# Reading a Nanobody Interface with FlgN

The target is the flagellar protein FlgN from an unclassified Helicobacter: MLIKFLSDAISNLEELIKISNLDMQDIKEANHDAIFQRLESKNNAILMFDRNKDLARDAMLKLSKENPNKSIEEILNPEALMLIDKMRDGLKTLREINKNYAKSVVAVYEFYNSLLENIIPSQRDGYSNKLYSKVDLLRIEA

The starting binder is a nanobody: QVQLQESGGGLVQPGGSLRLSCAASGTTVSSSFLGWYRQAPGKERELVASISSSGSTTYAESVEGRFTISRDNVKNTLYLQMNSLKPEDTAMYYCRDFWSDSWGQGTQVTVSS

Predicted starting complex, target first:
């Protein structure tokens, strides 16, 4: 049970890393439509990752209740400990990608706001609607 | 990137109460695996309390019935309510995020008459 949940969570995390790297490249190239086309897949991967991570957590807490004088690290076999380390490494990678992605989104947002300050007011509304996608572009939680 | 900051420790008489807080950033208390640990002088760090996604709790035998773990998802904060404190509860108390293996700096709890 625990090994399956950890393995499935890692698979979801690897898909998230893949999508996030593609988003990072596309934001740098102003290829925003590609980012938006991947949003459904990204959101599905986040949901599955969160589900499998929660199932793994609940399984570990159940093991702790069954072994009350041992830490979870003392209870788990080497395979589970290896998968936990792999999960931690992947989460660290994803956080770094998201940090860099967020910097790029801010830079794009500031560029378009500067552009909007130089446009006649009647033309601004189209650009400001596109900028409200910033929250969706930043929606990654580990 | 994950940052955890404990607060709420202090000096208290036996039988007293304290509430510890762990403010988290870079992770969320609802989707993370956060727990409270303590380290008394000359001892290894031990798990005190943990909480699952469903709200299921696990406590060390030495604190069961006296300590209550909880969380506030809006404030992104984990709590430990400590009642009926004993001198044996004297320790540095730490918050840990399991998935990043991150620890806070700790908050000292001293139970002394």
């Amino acid at each position: 049970m625990l090994i399956k949940f950890l393995s499935d969570a890692i698979s979801n995390l690897e898909e998230l890393i893949k999508i996030s790297n593609l988003d990072m490249q596309d934001i740098k190239e102003a290829n925003h439509d590609a980012i938006f086309q991947r949003l459904e897949s990204k959101n599905n991967a986040i949901l599955m990752f969160d589900r499998n991570k929660d199932l793994a957590r609940d399984a570990m807490l159940k093991l702790s209740k069954e072994n009350p004088n041992k830490s979870i690290e003392e209870i788990l076999n080497p395979e589970a400990l290896m998968l936990i380390d792999k999960m931690r490494d992947g989460l660290k990678t994803l956080r770094e990608i998201n940090k860099n992605y967020a910097k790029s989104v801010v830079a794009v947002y500031e560029f378009y706001n500067s552009l909007l300050e130089n446009i006649i007011p009647s033309q601004r509304d189209g650009y400001s609607n596109k900028l409200y996608s910033k929250v969706d572009l930043l929606r990654i939680e580990a | 990137q994950v940052q955890l900051q404990e607060s709420g420790g202090g000096l208290v008489q036996p039988g007293g109460s304290l509430r510890l807080s762990c403010a988290a950033s870079g992770t969320t208390v609802s989707s993370s695996f956060l727990g409270w640990y303590r380290q008394a002088p000359g001892k290894e760090r031990e798990l005190v309390a943990s909480i699952s996604s469903s709200g299921s709790t696990t406590y060390a035998e030495s604190v069961e019935g006296r300590f209550t773990i909880s969380r506030d998802n809006v404030k992104n904060t984990l709590y430990l309510q400590m009642n009926s404190l004993k001198p044996e509860d004297t320790a540095m108390y730490y918050c840990r995020d399991f998935w990043s293996d991150s620890w806070g700096q700790g908050t000292q709890v001293t139970v002394s008459s």

The site is mostly helical, with nonpolar target residues such as M60, L61, M87 and L91 among charged ones such as K53, D54, R57, E73 and R88. Numbering runs sequentially along each chain, without an antibody scheme. All structures and outcomes here are computed, and none has been tested experimentally. Each trial mutates the parent, the best binder so far.

## 1. T58->Y

Binder T58, in CDR2, rests against target K65. Does T58->Y favor complex formation?

Prediction: Favored, and Y58 is carried forward. The ring reaches target L61 as well as K65, and the pose shifts, bringing binder S50, S52 and S56 against target R57. The broader side chain probably seats CDR2 better.

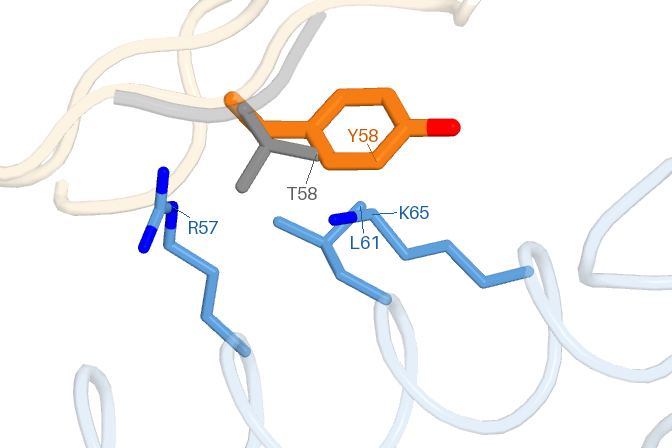
T58->Y near target R57, L61 and K65, overlaid on the new pose, with the old side chain gray, the new orange and target residues blue. Each close-up shows one of several predicted models, with close polar atoms joined by dashes; the description keeps to bonds found in a majority of the models.

## 2. S32->N/D101->G

S32 in CDR1 touches target K53, while D101 in CDR3 forms a salt bridge with target R88. Is S32->N/D101->G likely to reinforce the interaction?

Prediction: No, it is likely much undermined. No reliable pose emerges. Losing the salt bridge is a plausible cause, but this trial alone cannot separate the mutations.

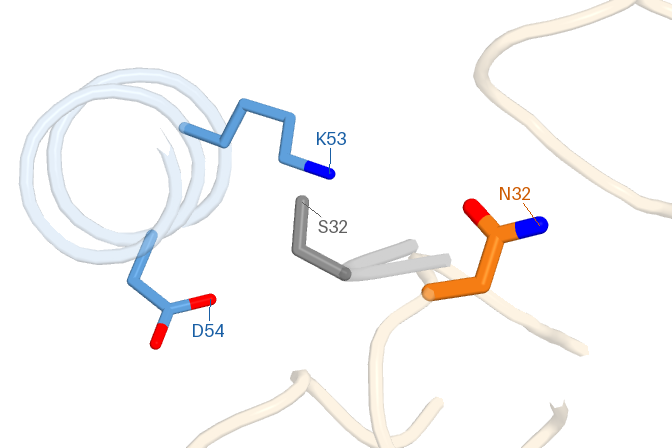
S32->N on the parent's pose, beside target K53 and D54.

## 3. S50->D

S50 in CDR2 hydrogen-bonds to target R57. Is S50->D bad news for predicted binding?

Prediction: No, it is neutral news, and the parent stays. Aspartate forms a salt bridge with R57 and touches target L61. The cost of stripping water from its charge may cancel the gain.

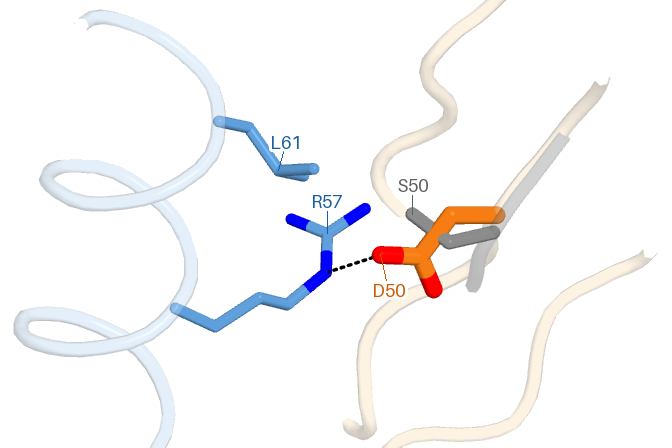
S50->D with target R57 and L61.

## 4. W99->T

W99 in CDR3 nestles among target L6, K53, M60, I84, M87 and L91. What does W99->T do to modelled binding?

Prediction: It weakens it greatly, leaving no dependable pose. Threonine is presumably too small to fill this largely hydrophobic pocket.

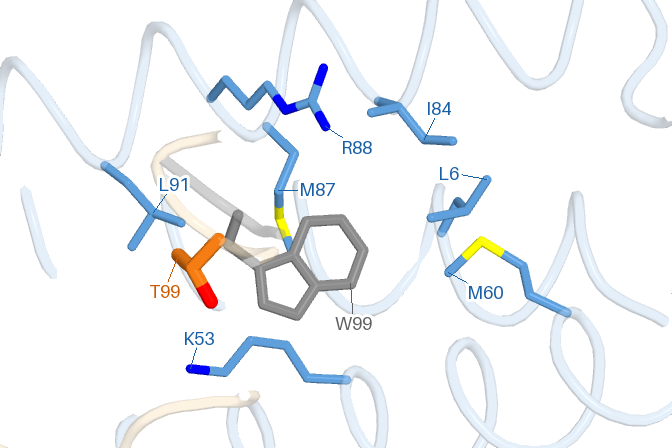
W99->T on the parent's pose, among target L6, K53, M60, M87 and L91.

## 5. R96->V

R96, at the base of CDR3, makes a salt bridge with target E73 but also lies near the positive target R88. Does R96->V favor the complex?

Prediction: Strongly disfavored, with no convincing placement. The bridge, which valine cannot make, seems to outweigh any repulsion.

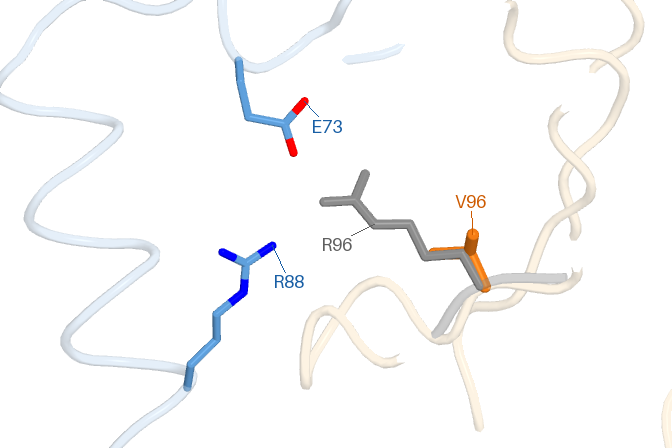
R96->V on the parent's pose, near target E73 and R88.

## 6. W99->D

Return to W99 and its pocket around target M60, M87 and L91. Is W99->D likely to reinforce the interaction?

Prediction: No, it is likely severely undermined, and the pose is uncertain. Like threonine, aspartate lacks the ring's bulk, and it would also put a charge among nonpolar groups.

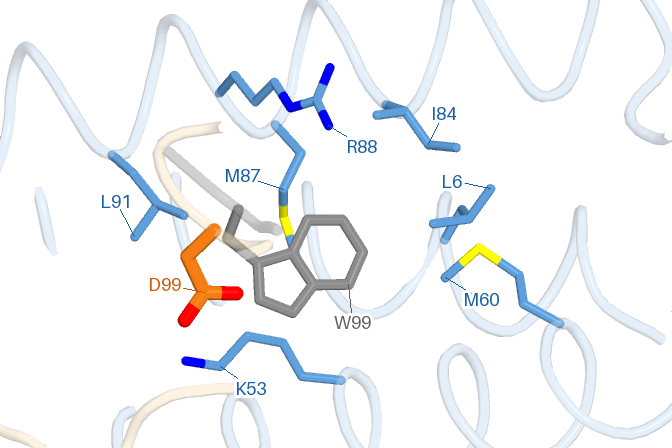
W99->D on the parent's pose, among target L6, K53, M60, M87 and L91.

## 7. F33->V

F33 in CDR1 lies against target R57, M60 and L61. Is F33->V bad news?

Prediction: Yes, binding suffers badly, and no clear pose remains. Valine is hydrophobic too, but probably too short to span this patch.

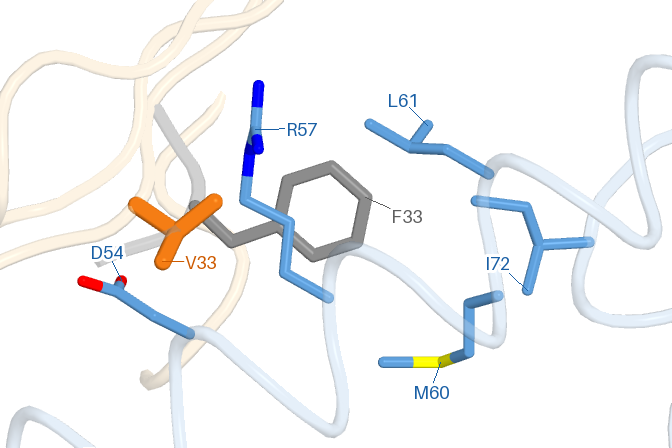
F33->V on the parent's pose, facing target R57, M60 and L61.

## 8. D101->T

Binder D101 both touches target R88 and pairs with its charge. What does D101->T do to modelled binding?

Prediction: It weakens it sharply, with no trustworthy pose. Threonine's hydroxyl apparently cannot stand in for a negative charge here.

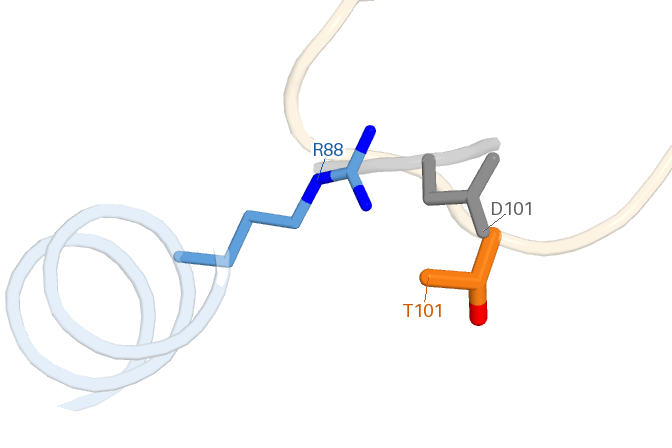
D101->T on the parent's pose, beside target R88.

## 9. S32->N

Binder S32 leans on target K53. Does S32->N alone favor the complex?

Prediction: Favored, and N32 joins Y58 in the parent. It hydrogen-bonds to target D54 and the K53 backbone, while its own backbone bonds to target R57. These gains seem to outweigh the lost contacts of binder S53 with D54 and W99 with K53. This points to D101->G as the problem in trial 2.

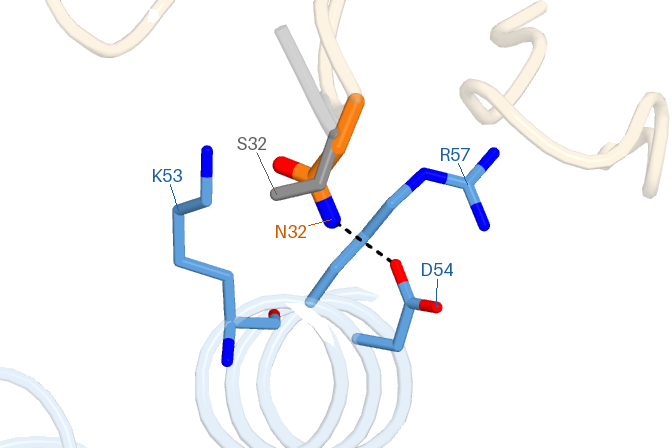
S32->N with target K53, D54 and R57.

## 10. D101->P

D101 still bridges to target R88, though it now sits near the negative target E73. Is D101->P likely to reinforce the interaction?

Prediction: No, it is likely heavily undermined, and the binder finds no settled position. Proline removes the charge and may also distort CDR3.

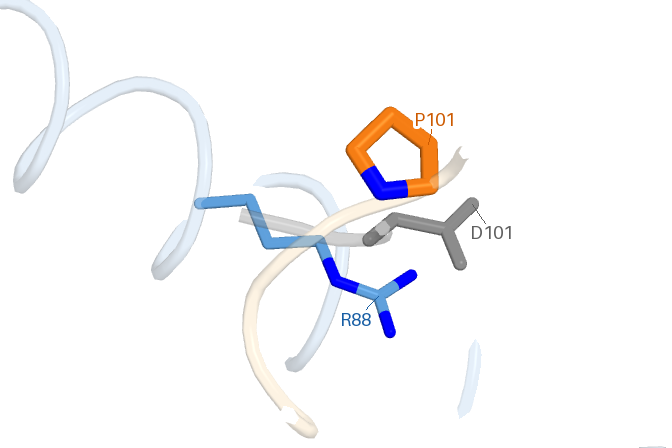
D101->P on the parent's pose, beside target R88.

## 11. Y58->Q

In this parent, Y58 rests on target L61. Is Y58->Q bad news?

Prediction: Yes, binding suffers. Glutamine still touches L61, so the contacts explain little, but a flexible amide may cover leucine less well than a ring does.

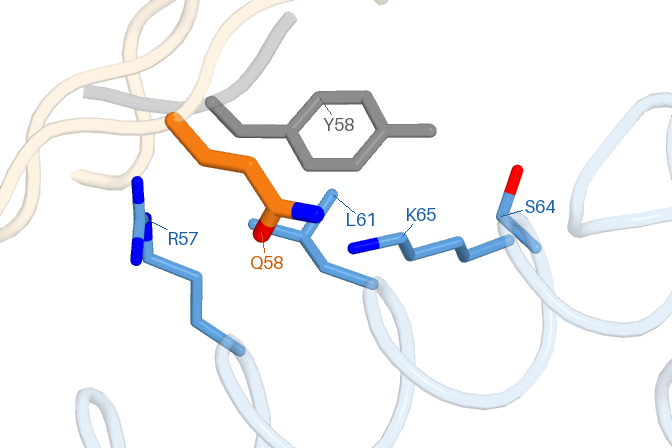
Y58->Q near target L61 and K65.

## 12. S30->N/S50->E

S30 in CDR1 has no lasting target contact, and S50 hydrogen-bonds to target R57. What does S30->N/S50->E do to modelled binding?

Prediction: It weakens it. N30 remains unengaged, while E50 bridges to R57 and touches target L61. Binder N32 loses its hydrogen bonds to target K53 and R57, a possible cause that cannot be pinned on either mutation.

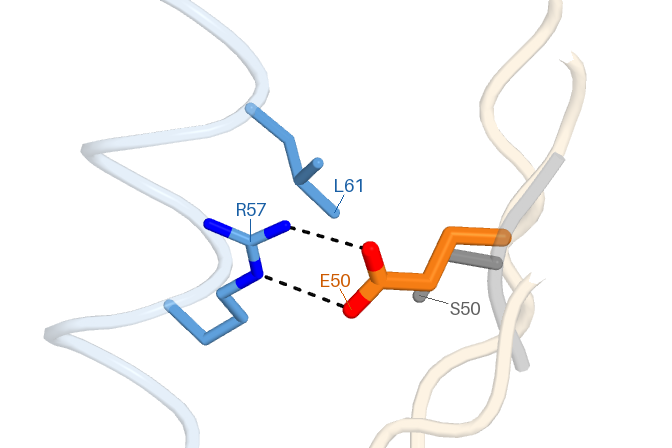
S50->E with target R57 and L61.

## 13. F33->Y/D101->L

F33 contacts target R57, M60, L61 and I72, and D101 pairs with target R88. Does F33->Y/D101->L favor the complex?

Prediction: Strongly disfavored, with no credible pose. Either the added hydroxyl or the lost charge could be responsible.

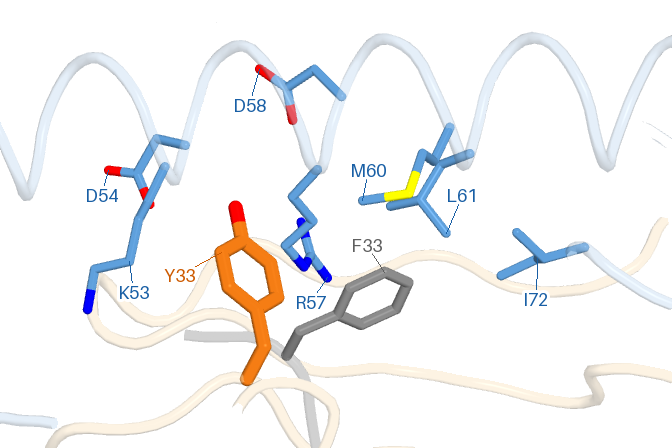
F33->Y on the parent's pose, facing target R57, M60, L61 and I72.

## 14. S52->T/Y58->S

In CDR2, S52 touches target R57 and Y58 touches target L61. Is S52->T/Y58->S likely to reinforce the interaction?

Prediction: No, it is likely much undermined. T52 keeps its contact, but S58 only grazes target K65. Binder N32 loses target K53 and D54, despite new contacts nearby. The missing ring is a suspect, though neither mutation is tested alone.

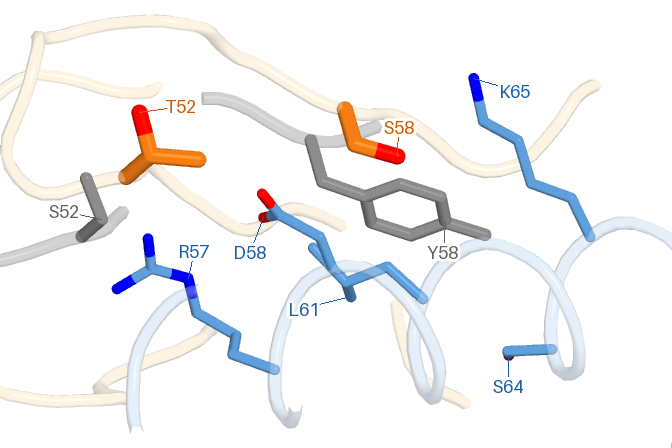
S52->T/Y58->S near target R57, L61 and K65.

## 15. S31->I

S31 in CDR1 makes no consistent target contact. Is S31->I bad news?

Prediction: Yes, binding suffers greatly. The I31 backbone bonds to target K53, but neighboring N32 loses K53 and D54. The bulkier residue may rearrange the loop.

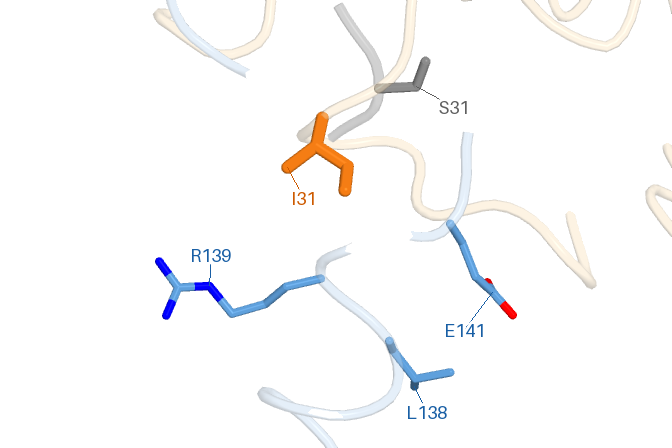
S31->I overlaid on the new pose, near target L138, R139 and E141.

## 16. S100->E/D101->G

In CDR3, S100 has no stable partner, while D101 bridges to target R88 near target E73. What does S100->E/D101->G do to modelled binding?

Prediction: It strengthens it, and both mutations are carried forward. E100 brushes target R88 and R95, and G101 brushes R88. Binder W99 regains target K53, while S50 and S52 leave target R57.

This variant differs from trial 2 only by E100, so glutamate makes G101 tolerable. It may keep a negative charge near the arginines while easing repulsion from E73, though such light contacts leave that uncertain.

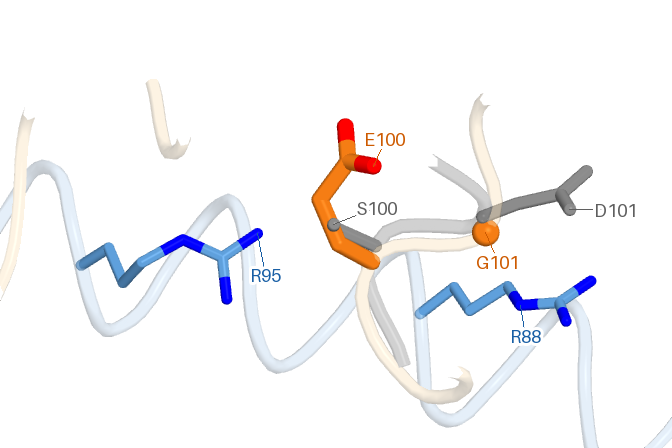
S100->E/D101->G with target R88 and R95.

## 17. F33->Y

F33 sits against target R57, M60 and L61. Does F33->Y alone favor the complex?

Prediction: Strongly disfavored, with no reliable pose. The patch may lack room or a polar partner for the hydroxyl. Together with valine, this suggests a close fit to phenylalanine.

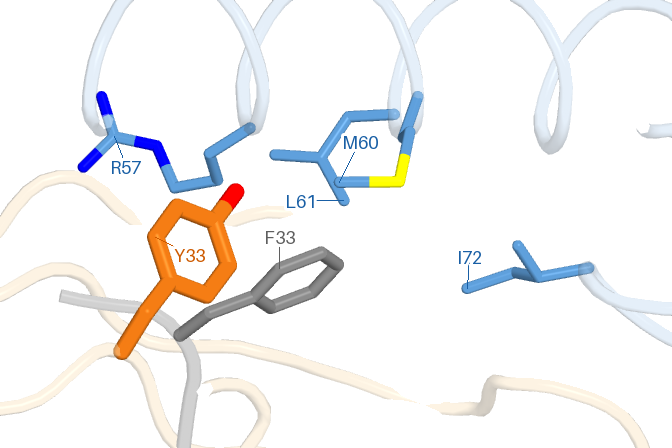
F33->Y on the parent's pose, facing target R57, M60, L61 and I72.

## 18. Y58->I

Y58 now spans target L61 and K65. Is Y58->I likely to reinforce the interaction?

Prediction: No, it is likely undermined. Isoleucine keeps L61 but misses K65, and small additions elsewhere do not compensate. Hydrophobicity alone seems a poor substitute for the ring.

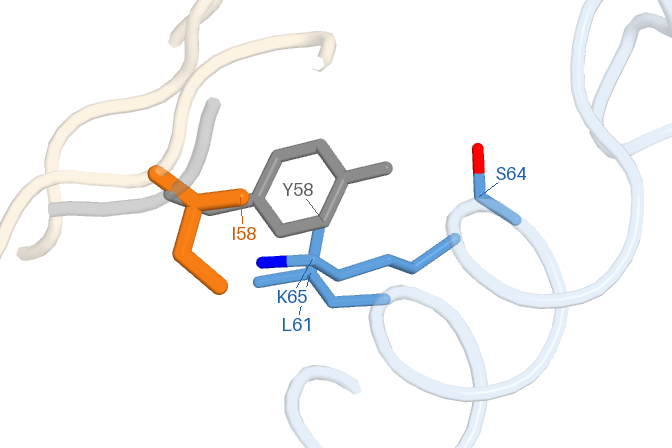
Y58->I near target L61, S64 and K65.

## What the target wants

The best design comes from trial 16 and carries S32->N/T58->Y/S100->E/D101->G. It is predicted to bind far better than the start, with a confidently modelled interface.

Its sequence is: QVQLQESGGGLVQPGGSLRLSCAASGTTVSSNFLGWYRQAPGKERELVASISSSGSTYYAESVEGRFTISRDNVKNTLYLQMNSLKPEDTAMYYCRDFWEGSWGQGTQVTVSS

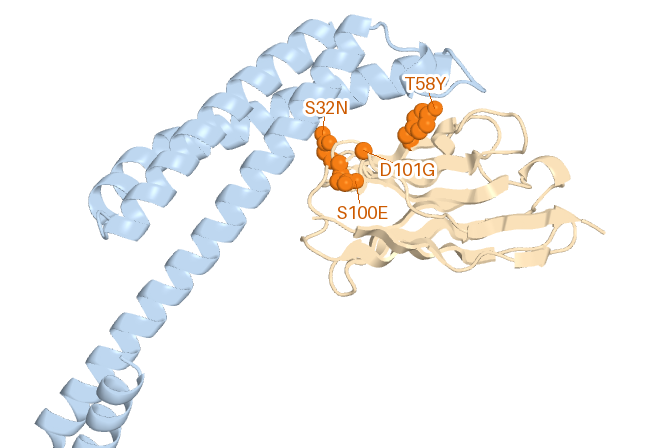
The final complex, with the target pale blue, the binder pale orange and mutated side chains as orange spheres.

The predictions favor aromatic anchors on the binder: W99 in the pocket around target M87 and L91, F33 on target M60 and L61, and Y58 across target L61 and K65. F98 also contacts target M60, I72 and I84, but is never varied. Around these, they favor N32 for hydrogen bonds to target K53 and D54, positive R96 opposite target E73, and an acid near target R88, best supplied as E100 with G101.

They argue against shrinking the anchors, adding a hydroxyl at binder position 33, placing isoleucine at 31, or removing the acid at 101 without a replacement. An extra salt bridge from position 50 brings no predicted gain.